Designing a minibinder for a phosphohistidine phosphatase

The target is a phosphohistidine phosphatase from Geodermatophilaceae, and the sequence used here may be one domain of the protein.

Target sequence: MAALLLIRHAQAGTAPLDVDRPLTGHGTEQARAIGAWLAERGLVPDRVVVSPARRAVQTWAAAAEGLGSAEPVIDPRIYDNTFDAVLAAIRETPEEVRCLAVVGHNPSIGGLASELAPGVDGFPAGGVAVFELTGTVAALAPGAATLRDVHLPGR

Its binding site combines helix residues D18, V19, R55, Y79, D80 and P107, strand residue R8, and loop residues H9, L17, R21, P52, N81, T82, H105 and N106. The binder is a helical protein of 88 residues.

Starting binder sequence: MNFGAIDFSKKSNEELRDIGMEMVSLRQVSSKIFAAILEELVSRKASIFIIQALNRLVMSGIPAGPEVERIRKRLSKDKEFRKVYENV

This is the structural model for those sequences.
């Protein structure tokens, strides 16, 4: 079975341009906690799609330390931060991918998580939702995904 | 150039955002028209749709132009907009 990891970037600070907003020190620790949490569960993505926003890139860079995951692909569609743009990026996932991670922003990441699992309410910075898929990643649809686990920072 | 005949008031927040995004995708961005879309969204306090349209514009590399930049400056001082902005 394939897996989808929906990840909201960790806590970010300020910058003159939104795209340049960096992680806070706390955000970096949240990002490392994502990596540790994934490693403990053997959740090692073989494809990673990351928003070009500095806070998303930094989140995955910190999470990926020692994880052995694939090198990230930067996709501007994740930065659009719309449901449709994130889904379009997911639908281009190669057939052989068994575990896709998407590192993005609210409301698109939280909205997609809620669409796949209506019981999901709130998606904090540094949060992760793990979905088991009945088909390929590119065939993602409601009813083809089961929520298996969540990581909610501050719990 | 006069675009005052365009009535955005009957369009949804999603439709307004998507019109702005499509202008960017087609590389046919009028600062005046894009700003009019943003002003309608501002009047509705639809901050997330403003942010999404601006994200597409920023990633495109197309210059925003004076009308859009005036709105961006105004929004940077708007407390409600900043709350939404900080949470994306």
């Amino acid at each position: 079975m394939a897996a989808l990891l929906l990840i909201r970037h960790a806590q970010a600070g300020t910058a003159p341009l939104d795209v340049d907003r960096p992680l806070t020190g706390h955000g970096t620790e949240q990002a490392r906690a994502i990596g540790a949490w994934l490693a403990e569960r053997g959740l090692v993505p073989d494809r990673v799609v990351v928003s070009p926003a500095r806070r998303a890139v930094q989140t995955w860079a910190a999470a990926a330390e020692g994880l052995g995951s694939a090198e990230p692909v930067i996709d501007p569609r994740i930065y659009d931060n719309t449901f449709d743009a994130v889904l379009a990026a997911i639908r281009e996932t190669p057939e052989e991918v068994r575990c896709l991670a998407v590192v993005g922003h609210n409301p698109s990441i939280g909205g997609l998580a809620s669409e796949l699992a209506p019981g999901v309410d709130g998606f904090p910075a540094g949060g992760v939702a793990v979905f088991e898929l009945t088909g390929t990643v590119a065939a993602l649809a409601p009813g083809a995904a089961t929520l298996r686990d969540v990581h909610l920072p501050g719990r | 150039m006069n675009f005052g005949a365009i009535d955005f008031s009957k369009k949804s927040n999603e439709e307004l955002r998507d019109i702005g995004m499509e202008m960017v995708s087609l590389r046919q961005v009028s600062s005046k028209i894009f700003a009019a879309i943003l002003e309608e969204l501002v009047s509705r306090k639809a901050s997330i749709f403003i942010i999404q349209a601006l994200n597409r514009l920023v990633m495109s590399g197309i210059p925003a132009g004076p009308e859009v930049e005036r709105i961006r400056k105004r929004l940077s001082k708007d407390k409600e907009f900043r709350k939404v902005y900080e949470n994306v």

Every structure and outcome here is a computed prediction, with no measured affinity behind it. Each round mutates the current lead, initially the starting binder, and is compared with it. Mutations are always on the binder.

1. Q: Binder R17, in helix 1, packs against target T82. What does R17->E do? A: It is predicted to be strongly damaging, and no reliable bound arrangement emerges. Glutamate shortens the side chain and reverses its charge, so it may fail to reach T82 or sit poorly near the target's acidic D80. The starting binder stays.

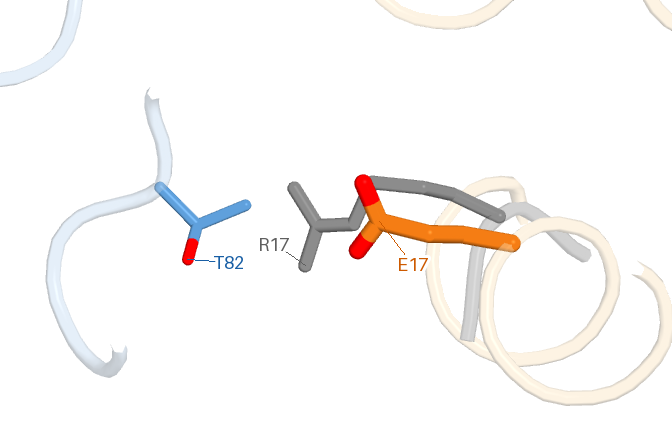
R17->E is shown near target T82, with the old side chain gray, the new one orange and target residues blue, as in all close-ups. In every panel, a dashed line is a polar contact in that particular model; the text follows the consensus of the predictions, so the two can differ.

2. Q: Binder R56, in helix 3, packs on target D80 and forms a salt bridge with it, while the last residue, V88, hydrogen-bonds through its backbone to target H9. How does R56->F + V88->A fare? A: The prediction is severe damage, with no dependable placement on the target. Phenylalanine cannot form a salt bridge, and alanine fills less space than valine. Either change could be responsible, and both are dropped.

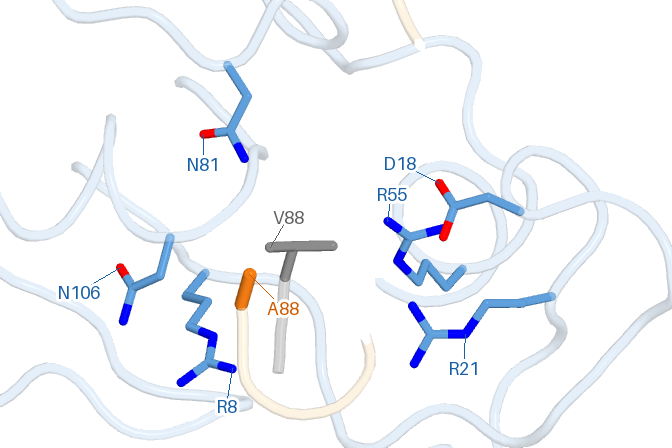
V88->A is shown with the variant laid onto the earlier design's pose, among target R8, D18, R21, R55, N81 and N106.

3. Q: What if aromatic rings replace binder R17, which rests on target T82, and binder V88, which bonds to target H9, giving R17->F + V88->F? A: This pair is also predicted to be highly damaging, and its binding position is uncertain. A rigid ring may be a poor substitute for flexible arginine or too bulky at the chain's end, but the effects cannot be separated. The current lead is unchanged.

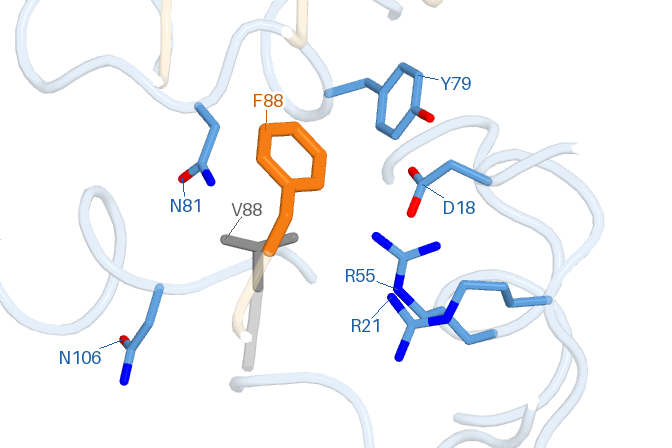
V88->F is shown among target D18, R21, R55, Y79, N81 and N106.

4. Q: Binder Q52, in helix 3, hydrogen-bonds to the backbone of target N81 and packs on N81 and T82. What follows from Q52->N? A: A heavily damaging effect is predicted, and the complex cannot be modelled with confidence. Asparagine keeps the amide but is one carbon shorter, which suggests that reach matters for this bond. Glutamine stays.

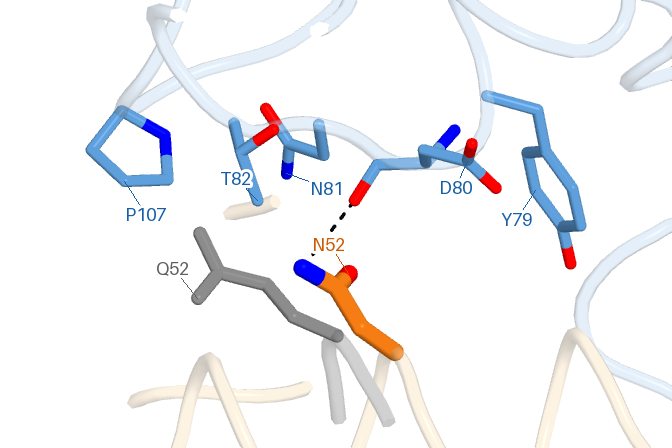
Q52->N is shown beside target Y79, D80, N81, T82 and P107.

5. Q: Binder V58, in helix 3, has no consistent contact with the target. What comes of V58->E? A: It is predicted to be advantageous and becomes the current lead. E58 packs on target L17, while binder M59 gains contact with target V19 and binder Y85 with target R21. Meanwhile, binder Q52 stops packing on target T82, and binder N55 loses its hydrogen bond to the backbone of target Y79. The longer side chain probably lets its carbon stem reach the leucine while its charge stays in water.

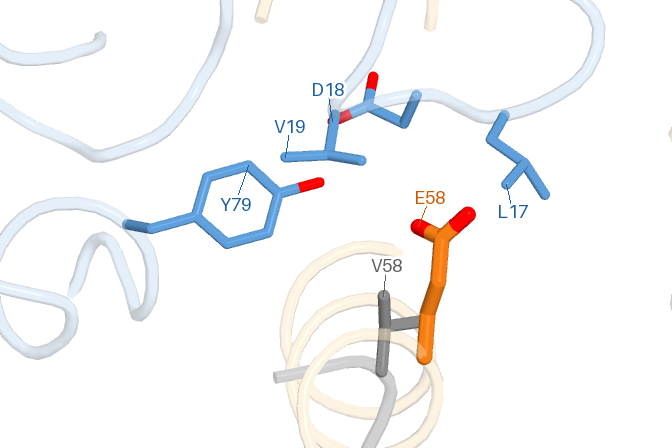
V58->E is shown with target L17, D18, V19 and Y79.

6. Q: Binder R17 still lies against target T82. How does R17->Y compare? A: Tyrosine is predicted to be very damaging, leaving no trustworthy pose, so it is discarded. With an acid and a polar ring each unfavorable on its own, this position seems to need arginine's length, flexibility or positive charge. The T82 contact alone does not explain so large an effect.

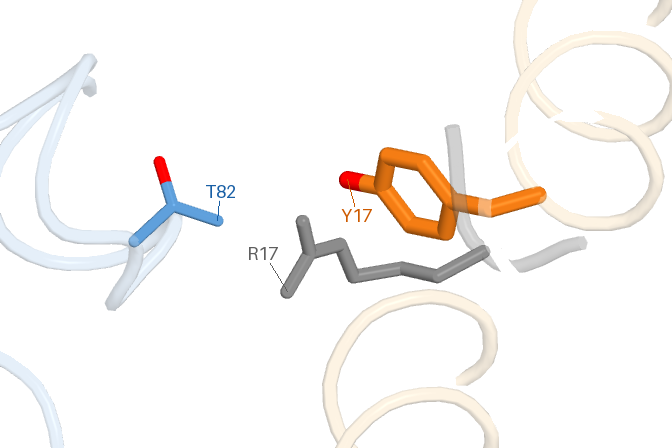
R17->Y is shown next to target T82.

7. Q: Binder Y85, in helix 5, packs on target D18 and R21, hydrogen-bonds to the backbone of D18, and uses its own backbone to bond to R21. What happens with Y85->Q? A: The mutation is predicted to be advantageous and is carried forward. Q85 keeps only the backbone bond to R21, so the contacts do not account for the gain. Possibly a slimmer, flexible polar side chain lets the binder's tail settle more easily among these charged residues.

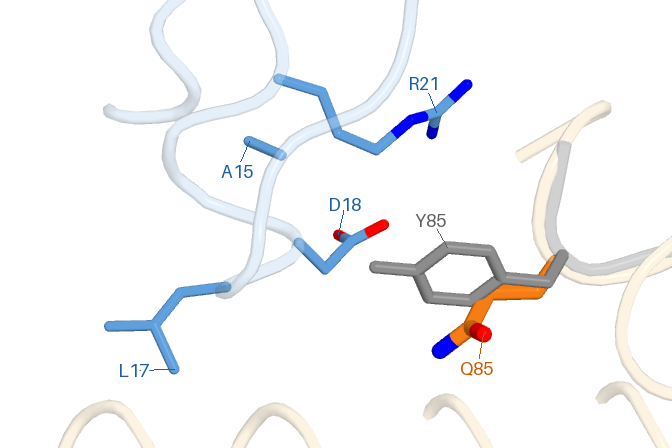
Y85->Q is shown with target A15, L17, D18 and R21.

8. Q: Binder A5 sits in a loop near the start of the chain, without lasting target contact. What is the effect of A5->S? A: It is predicted to be tolerated, leaving the design about level. Serine makes no regular contact either, so its hydroxyl presumably has little bearing on the interface. The current lead keeps alanine.

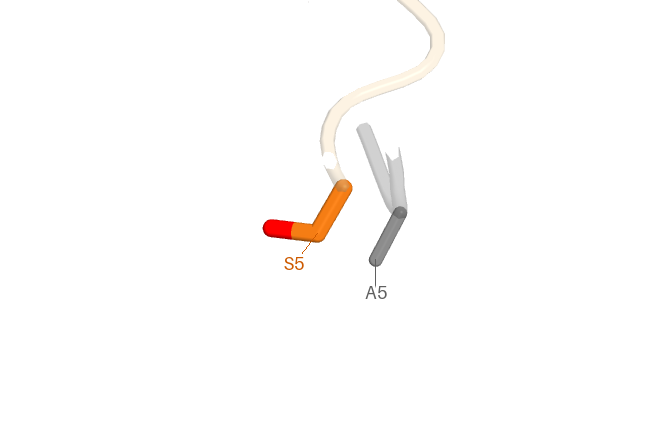
A5->S is shown, with no target residue near enough to draw.

9. Q: In helix 3, binder I48 packs on target P107, and binder N55 now hydrogen-bonds to target D18 and packs on Y79. What does I48->L + N55->L bring? A: The pair is predicted to be severely damaging and is not kept. L48 still touches P107, and L55 packs on D18 and Y79, but the hydrogen bond is gone, as is the packing of binder Q52 on target N81. Placing a hydrocarbon against aspartate, where a polar partner used to be, is a plausible cause, although the altered shape at position 48 may contribute.

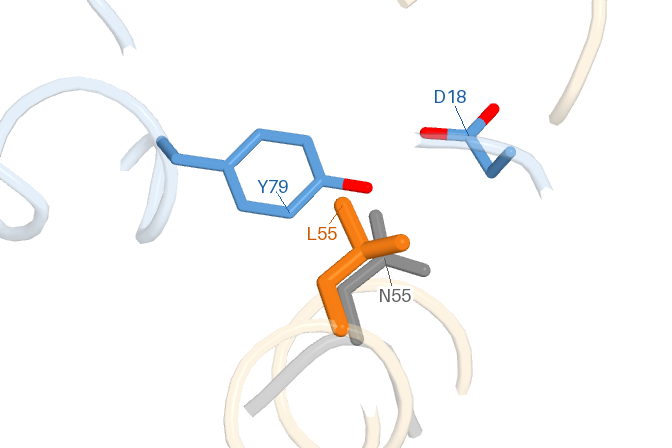
N55->L is shown beside target D18 and Y79.

10. Q: Neither binder A36, in helix 2, nor binder S47, in helix 3, holds a contact with the target. How does A36->R + S47->P turn out? A: Together they are predicted to be advantageous, and both enter the current lead. Neither new residue engages the target, and binder Q52 loses its packing on target N81, so the interface offers no explanation. Proline might steady the start of helix 3, or arginine might suit the binder's surface, but neither can be credited individually.

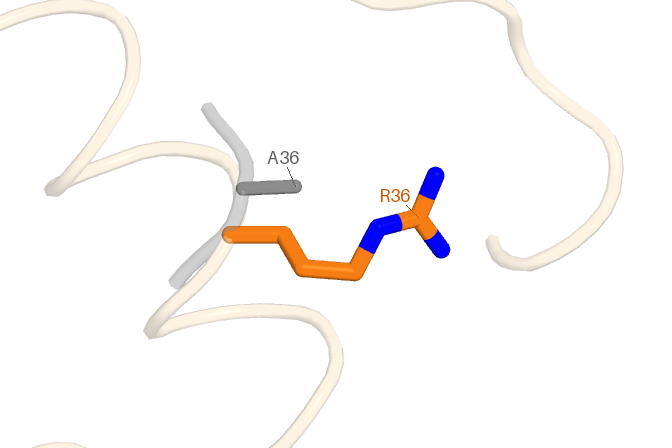
A36->R is shown, with no target residue within drawing range.

11. Q: The backbone of binder V88 now hydrogen-bonds to target H9, R21 and R55. What does V88->I change? A: Very little, as it is predicted to be tolerated. I88 keeps the same bonds, probably because isoleucine is, like valine, nonpolar and branched close to the backbone. With no clear gain, valine stays.

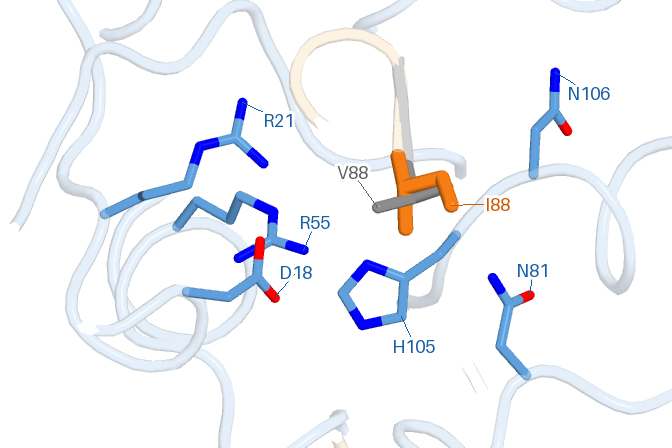
V88->I is shown among target D18, R21, R55, N81, H105 and N106.

12. Q: Binder M21, in helix 1, packs on target D80, and binder V88 bonds through its backbone to target H9, R21 and R55. What is the result of M21->H + V88->E? A: The combination is predicted to be strongly damaging, and no convincing complex forms in the model. Histidine is stiffer and more polar than methionine, and glutamate brings a charge to a formerly nonpolar side-chain position. This round cannot apportion the harm, and neither mutation is retained.

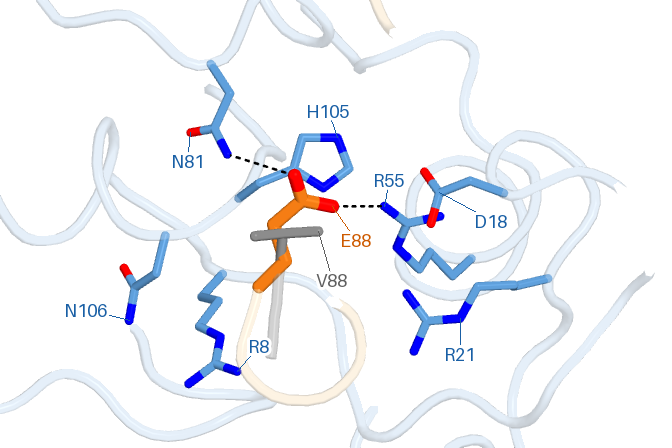
V88->E is shown among target R8, D18, R21, R55, N81, H105 and N106.

13. Q: Binder E86, in helix 5, makes a backbone hydrogen bond to target R21. How does E86->D fare? A: The shorter acid is predicted to be tolerated, with no appreciable change. D86 makes the same bond, as fits a contact that does not use the side chain. The current lead stays as it is.

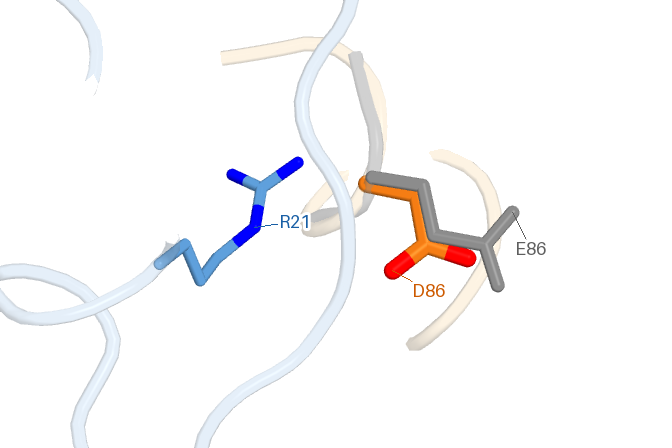
E86->D is shown beside target R21.

14. Q: What about V88->K, at the binder residue whose backbone bonds to target H9, R21 and R55? A: Lysine is predicted to be highly damaging and is set aside. K88 keeps the H9 bond and gains a salt bridge with target D18 and a backbone-to-backbone bond with target N106. However, it loses the bonds to R21 and R55 and brings its positive charge close to R55. That repulsion and the disturbed backbone hold likely outweigh the new contacts.

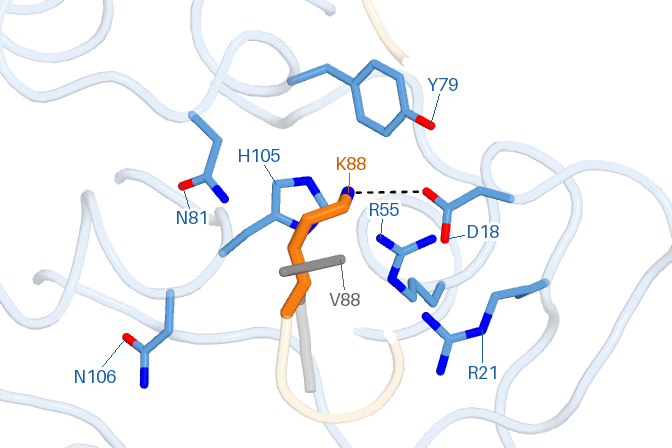
V88->K is shown among target D18, R21, R55, Y79, N81, H105 and N106.

15. Q: Binder Q52 retains its hydrogen bond to the backbone of target N81. What does Q52->T do? A: A large damaging effect is predicted, so glutamine remains. T52 only grazes target D80 and N81, and the bond disappears. Like asparagine, threonine is polar but appears too short to span the gap.

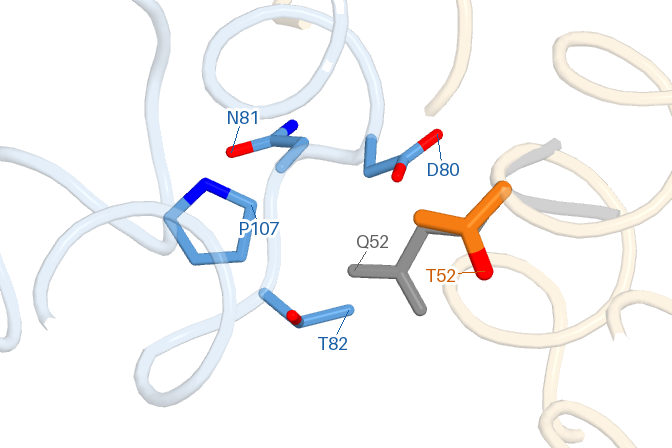
Q52->T is shown near target D80, N81, T82 and P107.

16. Q: With the backbone of binder V88 bonded to target H9, R21 and R55, what does V88->E do by itself? A: It is predicted to be severely damaging and is not adopted. E88 keeps the bonds to R21 and R55 and adds one to target N81, but loses H9. Since both charges are unfavorable here while isoleucine is tolerated, a compact nonpolar side chain probably seats the terminus best. This mutation could be enough to explain round 12, leaving the effect of M21->H unknown.

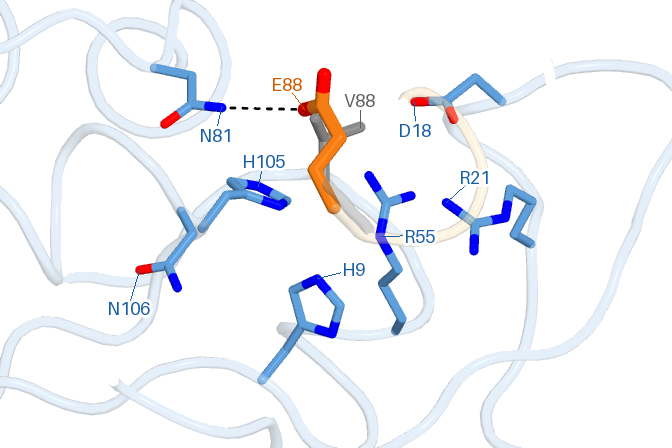
V88->E is shown with target H9, D18, R21, R55, N81, H105 and N106.

17. Q: Binder R56 forms a salt bridge with target D80, and the backbone of binder E86 bonds to target R21. What comes of R56->K + E86->Y? A: The pair is predicted to be tolerated, performing about as well as the current lead, which stays. K56 keeps the salt bridge and packs on D80. Y86 keeps the backbone bond and packs on target T14, while binder M21 regains packing on target T82. Preserving the charge pair and backbone bond probably explains the even result, and the extra packing brings no evident net benefit.

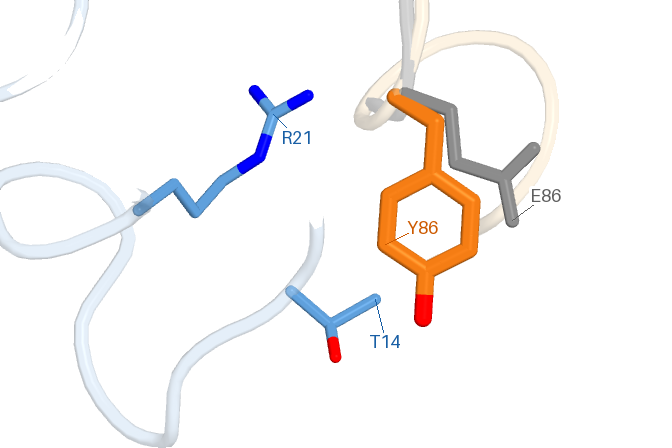
E86->Y is shown with target T14 and R21.

The best design is the one reached in round 10, carrying A36->R + S47->P + V58->E + Y85->Q. It is predicted to be far better than the starting binder, and its interface is modelled with confidence.

Final binder sequence: MNFGAIDFSKKSNEELRDIGMEMVSLRQVSSKIFARILEELVSRKAPIFIIQALNRLEMSGIPAGPEVERIRKRLSKDKEFRKVQENV

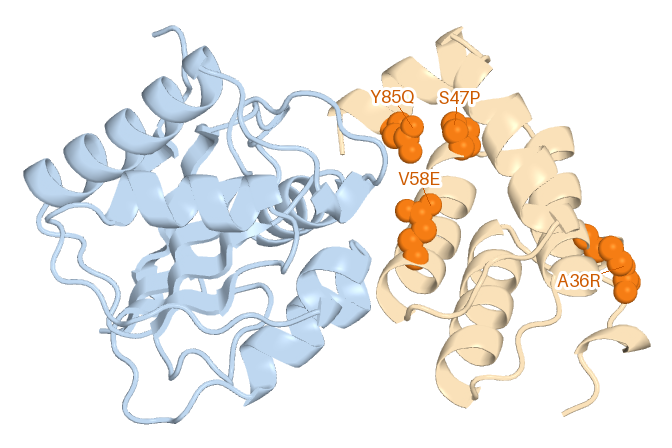
The whole final complex is shown with the target pale blue, the binder pale orange and the side chains that differ from the start as orange spheres.

For this target, the predictions favor a binder whose tail offers its backbone to a basic patch, with E86 bonding to target R21, N87 to target R8, and V88 to target H9, R21 and R55. Binder position 88 suits valine or isoleucine, position 86 accepts varied side chains, and position 85 does better with glutamine than tyrosine.

Along the binder's helices, they favor R17 against target T82, the long amide of Q52 reaching the backbone of target N81, and glutamate over valine at 58, near target L17. Less firmly, since these positions changed only in pairs, they support polar N55 beside target D18 and a positive charge at 56 facing target D80. Binder M21, I48 and M59 supply nonpolar packing on target D80, P107 and the V19, P52 and Y79 patch respectively, though none is tested alone. Away from the interface, binder R36 and P47 are favored as a pair.

The changes predicted to be worth avoiding are an acid or aromatic ring at binder position 17, a shorter side chain at 52, and either charge on the side chain at 88, even when it creates a new hydrogen bond or salt bridge.